The target is a Rieske domain-containing protein from a Planctomycetota bacterium, and the binder is an antibody Fv with a heavy and a light chain, each numbered sequentially along the chain shown.

Target sequence: MGYVSIGKLEDFADGKGSEVLVGARRIAVFRSGSTIRAIKNICPHEGDLLHRCAPKDGAAVCLGHGWRFSLETGACLKGNPESRVAVYPARVNSGEVEIDLG

Starting antibody: VH: QVQLLESGGKLVKPGGSLRLSCAASGFYVNLFPMIWIRQAPGKGLEWISYISAEDGKTIYADSLMGRFTISRDNAKNSLYLQMNSLRTEDTAVYYCARVLIRYDYRGRLSIRLDHWGQGTLVTVSS VL: DIVMTQSPLSLPVTPGEPASISCRSSQSLLRSKGVNLLEWYLQKPGQSPQLLIYLASNRASGVPDRFSGSGSGTDFTLKISRVEAEDAGVYYCMQSLTNRFTFGGGTKVEIK

Backbone model:
């Protein structure tokens, strides 16, 4: 339990999403400048990957059906309000991106 | 801070056995694929073994002829290399490394060995 | 296994001059979506190898822009536009198309 290195900040494209494999977890990582946000990469509706579209208004956008999930809370902001995705707290430590797996 | 630290390298007679350790910090060894690579004195890098994340599937270089076993201990956050039936040609510095797997926004795969240990020297000599 | 062949084996270079290193694979490293699963590593004297280039042409974190990678399929090149003293060491290409990674034999860059 704790923060796990997932690579260097400079290797994440600014303004874009990436997927990182961490064990069995598929994690969407979004970079904005020096800020990193990380969520479960799988849309709960039909399993589309959430990292493929740039975030809008602080939310991940599912390209399949237009659902949106808050990068802060994981709450579904557009789509089924009962849906959510896991959020992984993230930080940058001496250029290394780390996420808290809970 | 990510660190990998190999240990256990020493002088061993031909036919002997030795277990190398690789202690990890900054990540958990079961959450990323891990590898062993060796470098004989004055020679190039040779990949020797791979263990997958989670399910722990193992792959070995054919040159090892079944004499080595990669494993890990998640409680100690450590990777191991059990070496048996050692030969003089096994004399090398042994490195462990982490494998990082990513897909970019367009789904393009990249694989890299992003962290390496400092190595531990194994000498096989009579 | 995929055989990786580097040339030259040794490359003495005057500081400020360019350097070029070739790597050839026994089979194509090109994967779907147009990516080549080839990496370059530098091992400086007395150090562990460090990543320079991934996906044939992408510089890793902290790598100066004087380093560039190119190529596709079976033929790849690493170039250093103006060699500096700190660039001395052995350069290795590696294929990551399979989990049975293989390295080129190395190219030793020496500063004259």
């Amino acid at each position: 339990m704790g923060y796990v290195s997932i690579g260097k900040l400079e290797d994440f494209a600014d303004g874009k999403g990436s997927e990182v494999l961490v064990g069995a977890r598929r994690i969407a990582v979004f970079r904005s400048g020096s800020t990193i946000r990380a969520i479960k990469n799988i849309c709960p509706h039909e399993g589309d990957l959430l990292h493929r579209c740039a975030p809008k208004d602080g939310a991940a956008v599912c390209l399949g059906h237009g659902w949106r999930f808050s990068l802060e809370t994981g709450a579904c902001l557009k789509g089924n309000p009962e849906s959510r995705v896991a959020v992984y707290p993230a930080r940058v430590n001496s250029g290394e991106v780390e996420i808290d797996l809970g | 801070q990510v660190q990998l630290l190999e240990s256990g390298g020493k002088l061993v007679k031909p036919g002997g056995s030795l277990r190398l350790s690789c202690a990890a910090s900054g990540f958990y060894v079961n959450l990323f694929p891990m590898i062993w690579i060796r470098q004989a004195p004055g020679k190039g890098l040779e990949w020797i073994s791979y263990i997958s994340a989670e399910d722990g599937k193992t792959i070995y270089a054919d040159s090892l002829m079944g004499r080595f076993t990669i494993s890990r201990d998640n409680a100690k956050n450590s990777l191991y290399l059990q070496m048996n039936s050692l030969r003089t040609e096994d004399t090398a510095v042994y490195y462990c490394a982490r494998v990082l797997i990513r897909y970019d926004y367009r789904g393009r795969l990249s694989i890299r060995l992003d962290h390496w240990g400092q190595g531990t020297l194994v000498t096989v000599s009579s | 296994d995929i055989v990786m062949t580097q040339s030259p084996l040794s490359l003495p270079v005057t500081p400020g001059e360019p350097a070029s290193i070739s790597c050839r694979s026994s089979q194509s490293l090109l994967r779907s979506k147009g990516v080549n699963l080839l990496e370059w590593y530098l091992q400086k004297p007395g150090q562990s190898p460090q990543l320079l280039i991934y996906l044939a042409s992408n510089r890793a974190s902290g790598v100066p822009d004087r380093f560039s990678g190119s190529g596709s399929g079976t033929d790849f090149t690493l170039k250093i536009s103006r060699v500096e003293a700190e660039d001395a060491g052995v350069y290795y290409c590696m294929q990551s198309l399979t989990n049975r990674f293989t390295f080129g034999g190395g190219t030793k860059v020496e500063i004259k």

No binding was ever measured here: the structures, and the effects described for each substitution, all come out of a structure prediction model.

## Heavy Arg98→Gly

The first mutant carries heavy Arg98→Gly, in CDR-H3, and is a much poorer predicted binder than the parent, the best design so far. The parent therefore stays as it is. In the parent, the Arg98 side chain packs against the target's Ser5, on an edge strand, and hydrogen-bonds to both its backbone and its side chain. Glycine has no side chain, so all of this disappears. Nearby, heavy Leu100 also loses its packing on the target's Ile6. The likely reason for the drop is that nothing replaces the long, polar side chain that engages Ser5.

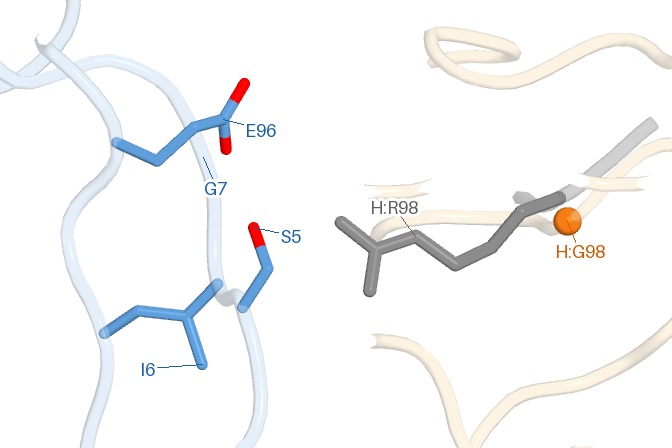
Heavy Arg98→Gly, with the old side chain in gray, the new residue in orange and the target's Ser5, Ile6, Gly7 and Glu96 in blue. Here and below, any dashes link polar atoms that lie close in one sampled model; a bond that most other predictions lack is treated as absent in the text.

## Heavy Phe32→Ser

This mutant has heavy Phe32→Ser, in CDR-H1, and is a poorer predicted binder, so the parent is kept. Phe32 lies against Val4 and Val22, two strand residues of the target that offer a greasy surface. Serine, small and polar, makes no steady contact with either. The changes spread into CDR-H3, where Leu100 leaves Ile6 and Ile101 loses a backbone-to-backbone hydrogen bond with the target's Leu21. Probably the main cost is the lost hydrophobic packing on the valines.

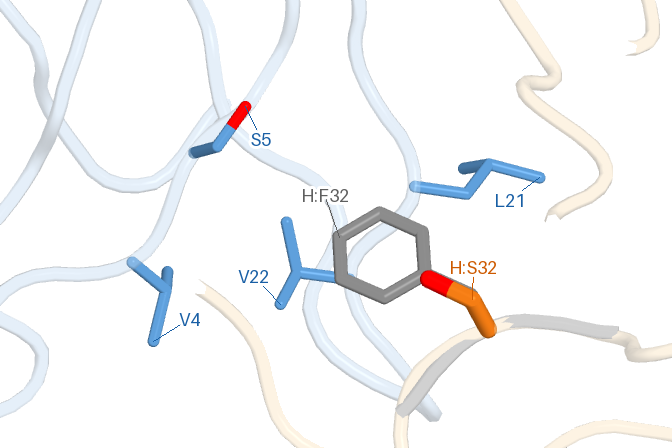
Heavy Phe32→Ser beside the target's Val4, Ser5, Leu21 and Val22.

## Heavy Phe32→Trp

The same position now takes a larger aromatic, heavy Phe32→Trp. The mutant is a much poorer predicted binder, and the parent remains unchanged. This is instructive, because tryptophan keeps the packing on the target's Val4 and Val22 and even adds Ile6. The losses are in the neighbors: Leu100 no longer packs on Ile6, and Ile101 again gives up its backbone hydrogen bond with Leu21. One possible reading is that the extra bulk disturbs the loop next door. Still, the serine mutant shows much the same losses, so the contacts do not explain why tryptophan fares worse than serine.

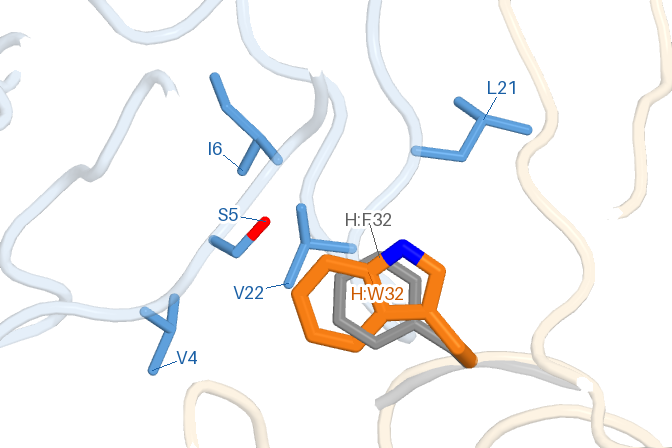
Heavy Phe32→Trp beside the target's Val4, Ser5, Ile6, Leu21 and Val22.

## Heavy Ile101→Leu

Here the substitution is heavy Ile101→Leu, in CDR-H3, and the mutant is a better predicted binder. It becomes the new parent. Isoleucine packs on the target's Leu21 and shares a backbone hydrogen bond with it. Leucine, the same size but branched differently, keeps the packing while the hydrogen bond drops out. In compensation, heavy Tyr103 now also packs on Leu21, and heavy Arg102 reaches Ser18. The fuller hydrophobic cover over Leu21 may account for the gain, though a lost hydrogen bond alongside an improvement means the contacts give only a partial explanation.

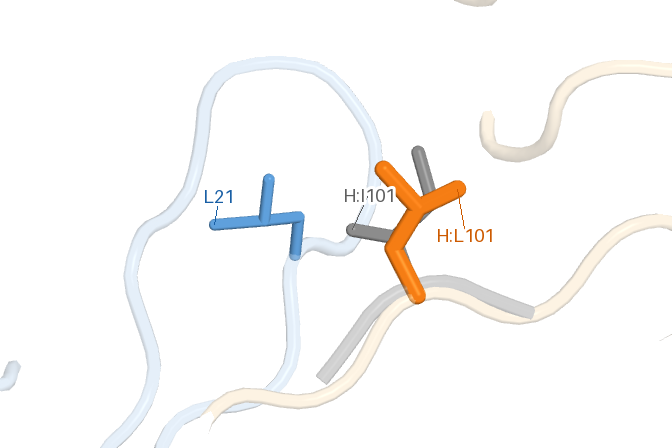
Heavy Ile101→Leu beside the target's Leu21.

## Heavy Arg112→Lys

With heavy Arg112→Lys, near the end of CDR-H3, the mutant is about as good a predicted binder as the parent, which is kept. Arginine forms a salt bridge with the target's Asp11, a helix residue, and lysine forms one too. Small rearrangements appear where the light chain meets Glu10 and Asp11. The simplest inference is that this spot needs a positive charge facing Asp11, and that either basic residue can supply it.

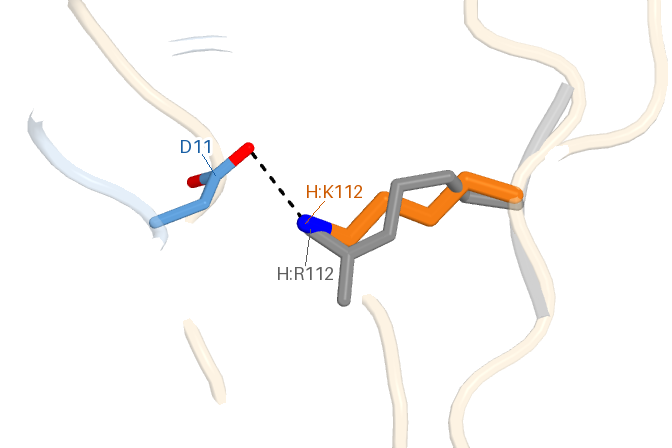
Heavy Arg112→Lys beside the target's Asp11.

## Heavy Tyr105→Arg

Heavy Tyr105→Arg changes a CDR-H3 residue that lies against the target's Lys16 and pairs through its backbone with Gly17. The mutant is a much poorer predicted binder, and the parent stands. The model does not settle on a reliable placement for this variant, so there are no new contacts worth interpreting. A plausible contributor is charge: arginine would bring a second positive group toward Lys16, where the parent has a neutral aromatic ring.

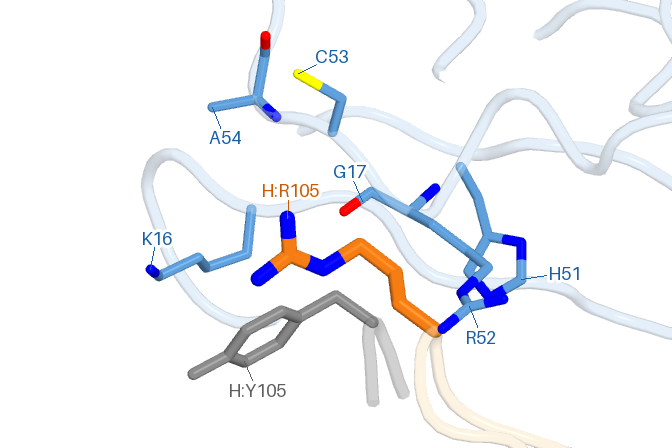
Heavy Tyr105→Arg, with the variant laid onto the earlier design's pose, near the target's Lys16, Gly17, His51, Arg52, Cys53 and Ala54.

## Heavy Tyr103→Asp

Heavy Tyr103→Asp, also in CDR-H3, gives a poorer predicted binder, so the parent is retained. Tyr103 packs on the target's Glu19 and Leu21 and shares a backbone hydrogen bond with Glu19. Aspartate preserves the backbone bond and gains attractive partners, a salt bridge with Arg52 and a hydrogen bond to His51. But it gives up the packing and sets its negative charge close to that of Glu19. Presumably the lost packing and this repulsion outweigh the new polar contacts.

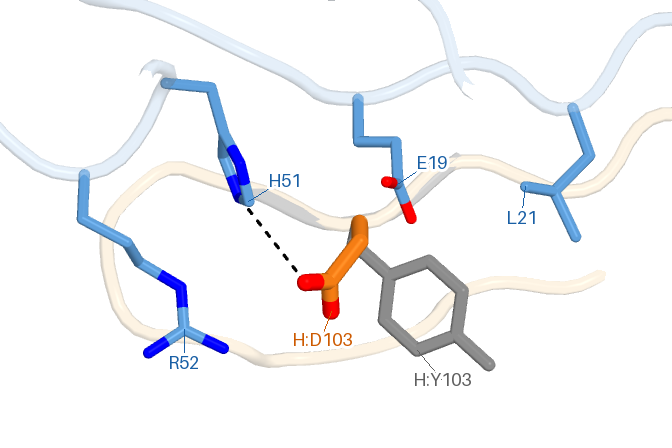
Heavy Tyr103→Asp beside the target's Glu19, Leu21, His51 and Arg52.

## Heavy Tyr105→Phe

A gentler change at a position already visited, heavy Tyr105→Phe removes only the hydroxyl group. The mutant is nonetheless a poorer predicted binder, and the parent is unchanged. Phenylalanine still packs on the target's Lys16 and still pairs with Gly17 through the backbone, so the listed contacts do not explain the result. By elimination, the hydroxyl itself seems to matter, perhaps because it suits polar surroundings better than a bare ring does.

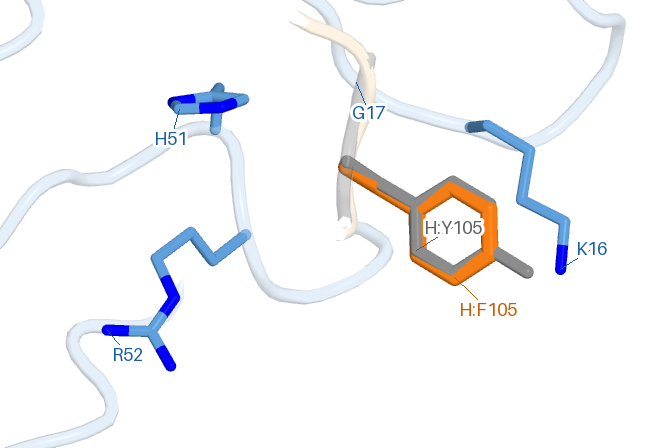
Heavy Tyr105→Phe beside the target's Lys16, Gly17, His51 and Arg52.

## Heavy Ala53→Met

The substitution heavy Ala53→Met falls in CDR-H2. This mutant is about as good a predicted binder as the parent, and is not carried forward. Alanine makes only marginal contact with the target's Gly23, whereas methionine packs on both Gly23 and Leu21. More hydrophobic contact does not translate into a predicted gain here. One possibility is that holding a long, flexible side chain in place costs about what the added packing returns.

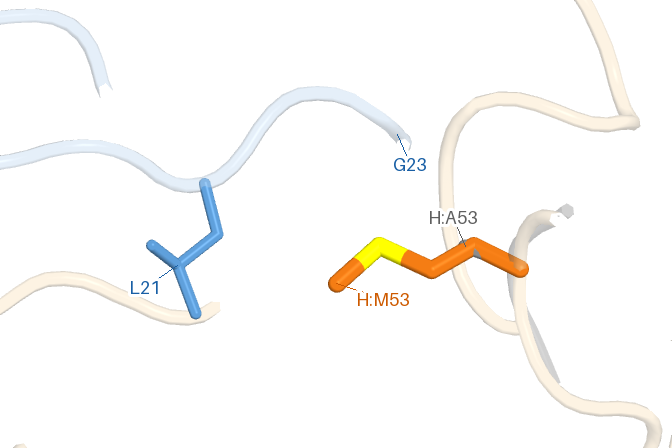
Heavy Ala53→Met beside the target's Leu21 and Gly23.

## Heavy Gly107→Asp

Heavy Gly107→Asp alters a CDR-H3 residue that has no steady contact with the target. The mutant is a better predicted binder and becomes the new parent, now carrying Leu101 and Asp107. The aspartate forms a salt bridge with the target's Arg52, packs against it, and hydrogen-bonds to His51, both on a helix. The improvement plausibly comes from placing a negative charge opposite Arg52 at a site where there was no side chain to lose.

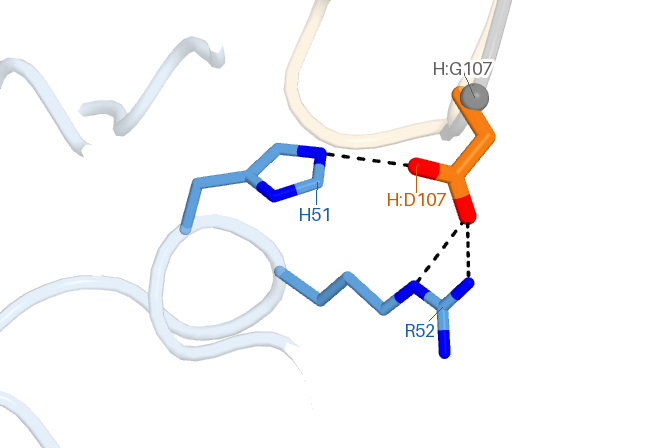
Heavy Gly107→Asp beside the target's His51 and Arg52.

## Heavy Arg112→Lys, on the newer parent

Heavy Arg112→Lys returns, this time in the background of Leu101 and Asp107. Once more the mutant is about as good a predicted binder as its parent, and the parent keeps arginine. Lysine again holds the salt bridge with the target's Asp11, while heavy Arg102 picks up a hydrogen bond to Ser18. The result agrees with the earlier inference that a positive charge is what counts at this position.

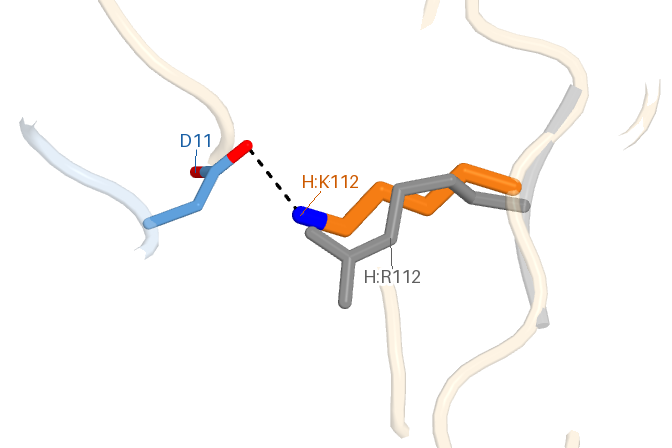
Heavy Arg112→Lys, on the newer parent, beside the target's Asp11.

## Heavy Arg102→Ile

With heavy Arg102→Ile, at the heart of CDR-H3, the mutant is a better predicted binder, and it becomes the parent. Arginine spreads over the target's Asp11, Phe12, Ser18 and Val20 and hydrogen-bonds to the backbone of Asp11. Isoleucine touches less, packing only on Asp11 and Phe12. Fewer contacts but a better prediction may reflect a simpler exchange: a compact hydrophobic side chain suits Phe12 and, unlike arginine, has no charge to strip of water.

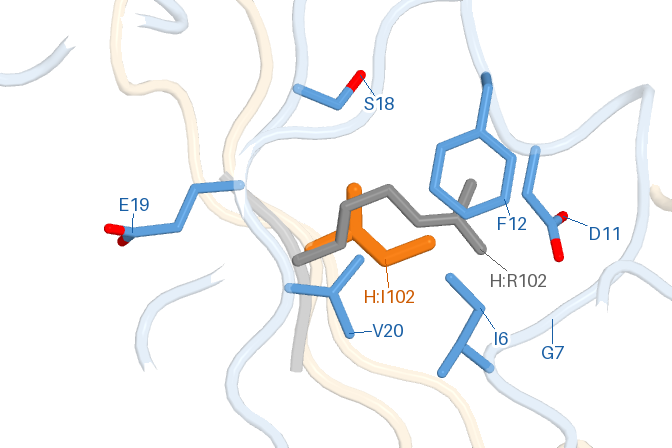
Heavy Arg102→Ile near the target's Ile6, Gly7, Asp11, Phe12, Ser18, Glu19 and Val20.

## Heavy Arg112→Asn

Heavy Arg112→Asn replaces the basic residue with a shorter, neutral one. The mutant is a much poorer predicted binder, and the parent is kept. The salt bridge with the target's Asp11 is gone, and asparagine finds no steady partner. Packing also falls away elsewhere: Phe32 from Val4, Arg98 from Ser5, and Leu100 from Ile6. Since lysine holds its own here and asparagine does not, the missing positive charge is the likeliest cause.

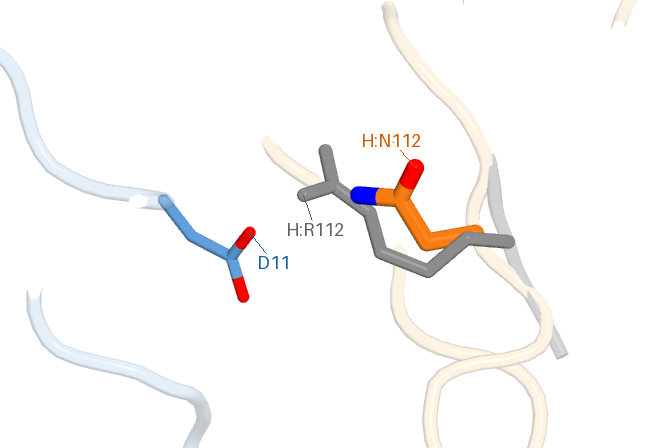
Heavy Arg112→Asn beside the target's Asp11.

## Heavy Tyr28→Pro

Heavy Tyr28→Pro, in CDR-H1, leaves the mutant about as good a predicted binder as the parent, which does not change. Tyrosine packs on the target's Met1 and Val4. Proline still covers Val4 but lets go of Met1, at the very start of the chain. Contact with Met1 therefore seems to contribute little, perhaps because a chain end tends to be mobile.

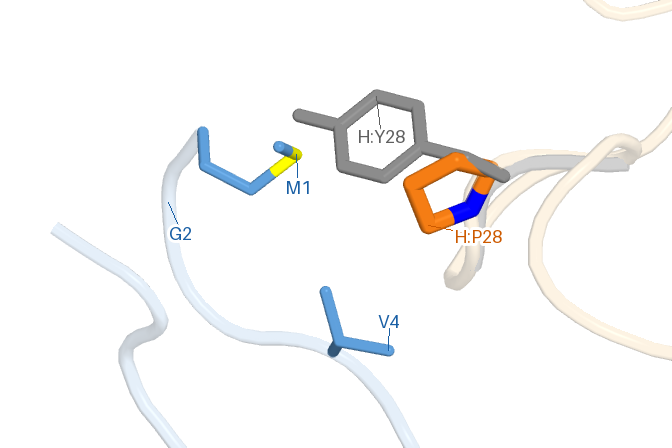
Heavy Tyr28→Pro beside the target's Met1, Gly2 and Val4.

## Heavy Leu31→Ile

This mutant, with heavy Leu31→Ile in CDR-H1, is about as good a predicted binder as the parent, so the parent stays. Leucine packs on the target's Val22 and Gly23 and shares a backbone hydrogen bond with Gly23. Isoleucine keeps all of that and adds Val4, while neighboring Phe32 loses its own contact with Val4. The two side chains are equal in size and greasiness, which probably explains why the swap is neutral.

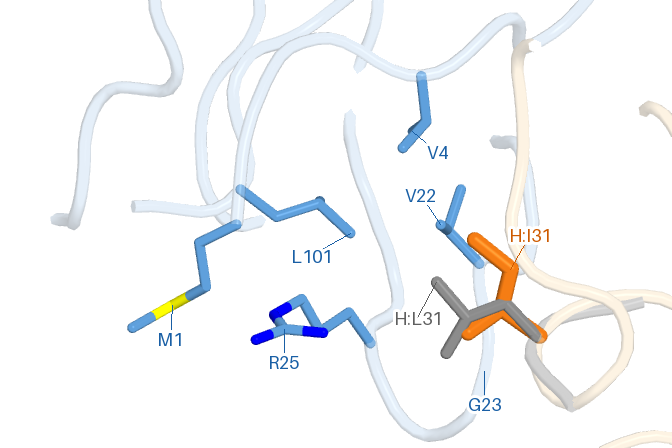
Heavy Leu31→Ile near the target's Met1, Val4, Val22, Gly23, Arg25 and Leu101.

## The best design

The best design is the parent that stands after the last trial. It carries heavy Ile101→Leu, Arg102→Ile and Gly107→Asp, with the light chain untouched, and is a much better predicted binder than the starting antibody.

Final antibody: VH: QVQLLESGGKLVKPGGSLRLSCAASGFYVNLFPMIWIRQAPGKGLEWISYISAEDGKTIYADSLMGRFTISRDNAKNSLYLQMNSLRTEDTAVYYCARVLLIYDYRDRLSIRLDHWGQGTLVTVSS VL: DIVMTQSPLSLPVTPGEPASISCRSSQSLLRSKGVNLLEWYLQKPGQSPQLLIYLASNRASGVPDRFSGSGSGTDFTLKISRVEAEDAGVYYCMQSLTNRFTFGGGTKVEIK

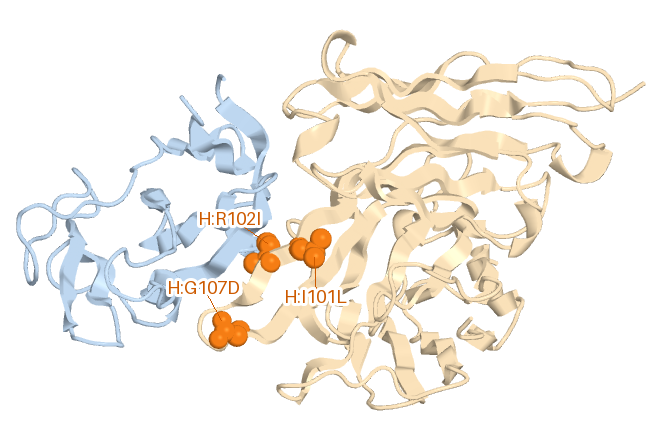
The whole final complex, with the target in pale blue, the binder in pale orange, and the side chains that differ from the start as orange spheres.

## What this target wants from a binder

The predictions favor a heavy chain that does most of the work, with CDR-H3 laid along the target's strands and reaching its helices. Position 98 favors a long, polar side chain that can hydrogen-bond to Ser5; arginine does this and glycine cannot. Position 112 needs a positive charge facing Asp11, from arginine or lysine alike.

Opposite Arg52 and His51, the predictions favor an acid at position 107. The same acid at 103 also reaches them, yet fares worse, since it replaces a tyrosine that packs well and sits close to Glu19. A good partner is not enough if the site already has a job.

The hydrophobic patch needs matched side chains. Position 32 favors phenylalanine over both serine and tryptophan, so greasy and aromatic is right, but bigger is not better. Position 102 favors isoleucine over arginine near Phe12. Position 101 favors leucine over isoleucine, for reasons the contacts only partly show; in the final model it has no listed contact at all. Position 105 favors tyrosine, hydroxyl included, and arginine beside Lys16 is best avoided.

Positions 28, 31 and 53 tolerate the changes tried, which makes them poor places to expect large gains. Heavy Glu54 and light Ser61 also make contacts in the final model, with Ala24 and Glu10 among others, but neither was varied, so their importance remains open. The same goes for heavy Asp114, which sits near the like-charged Glu96.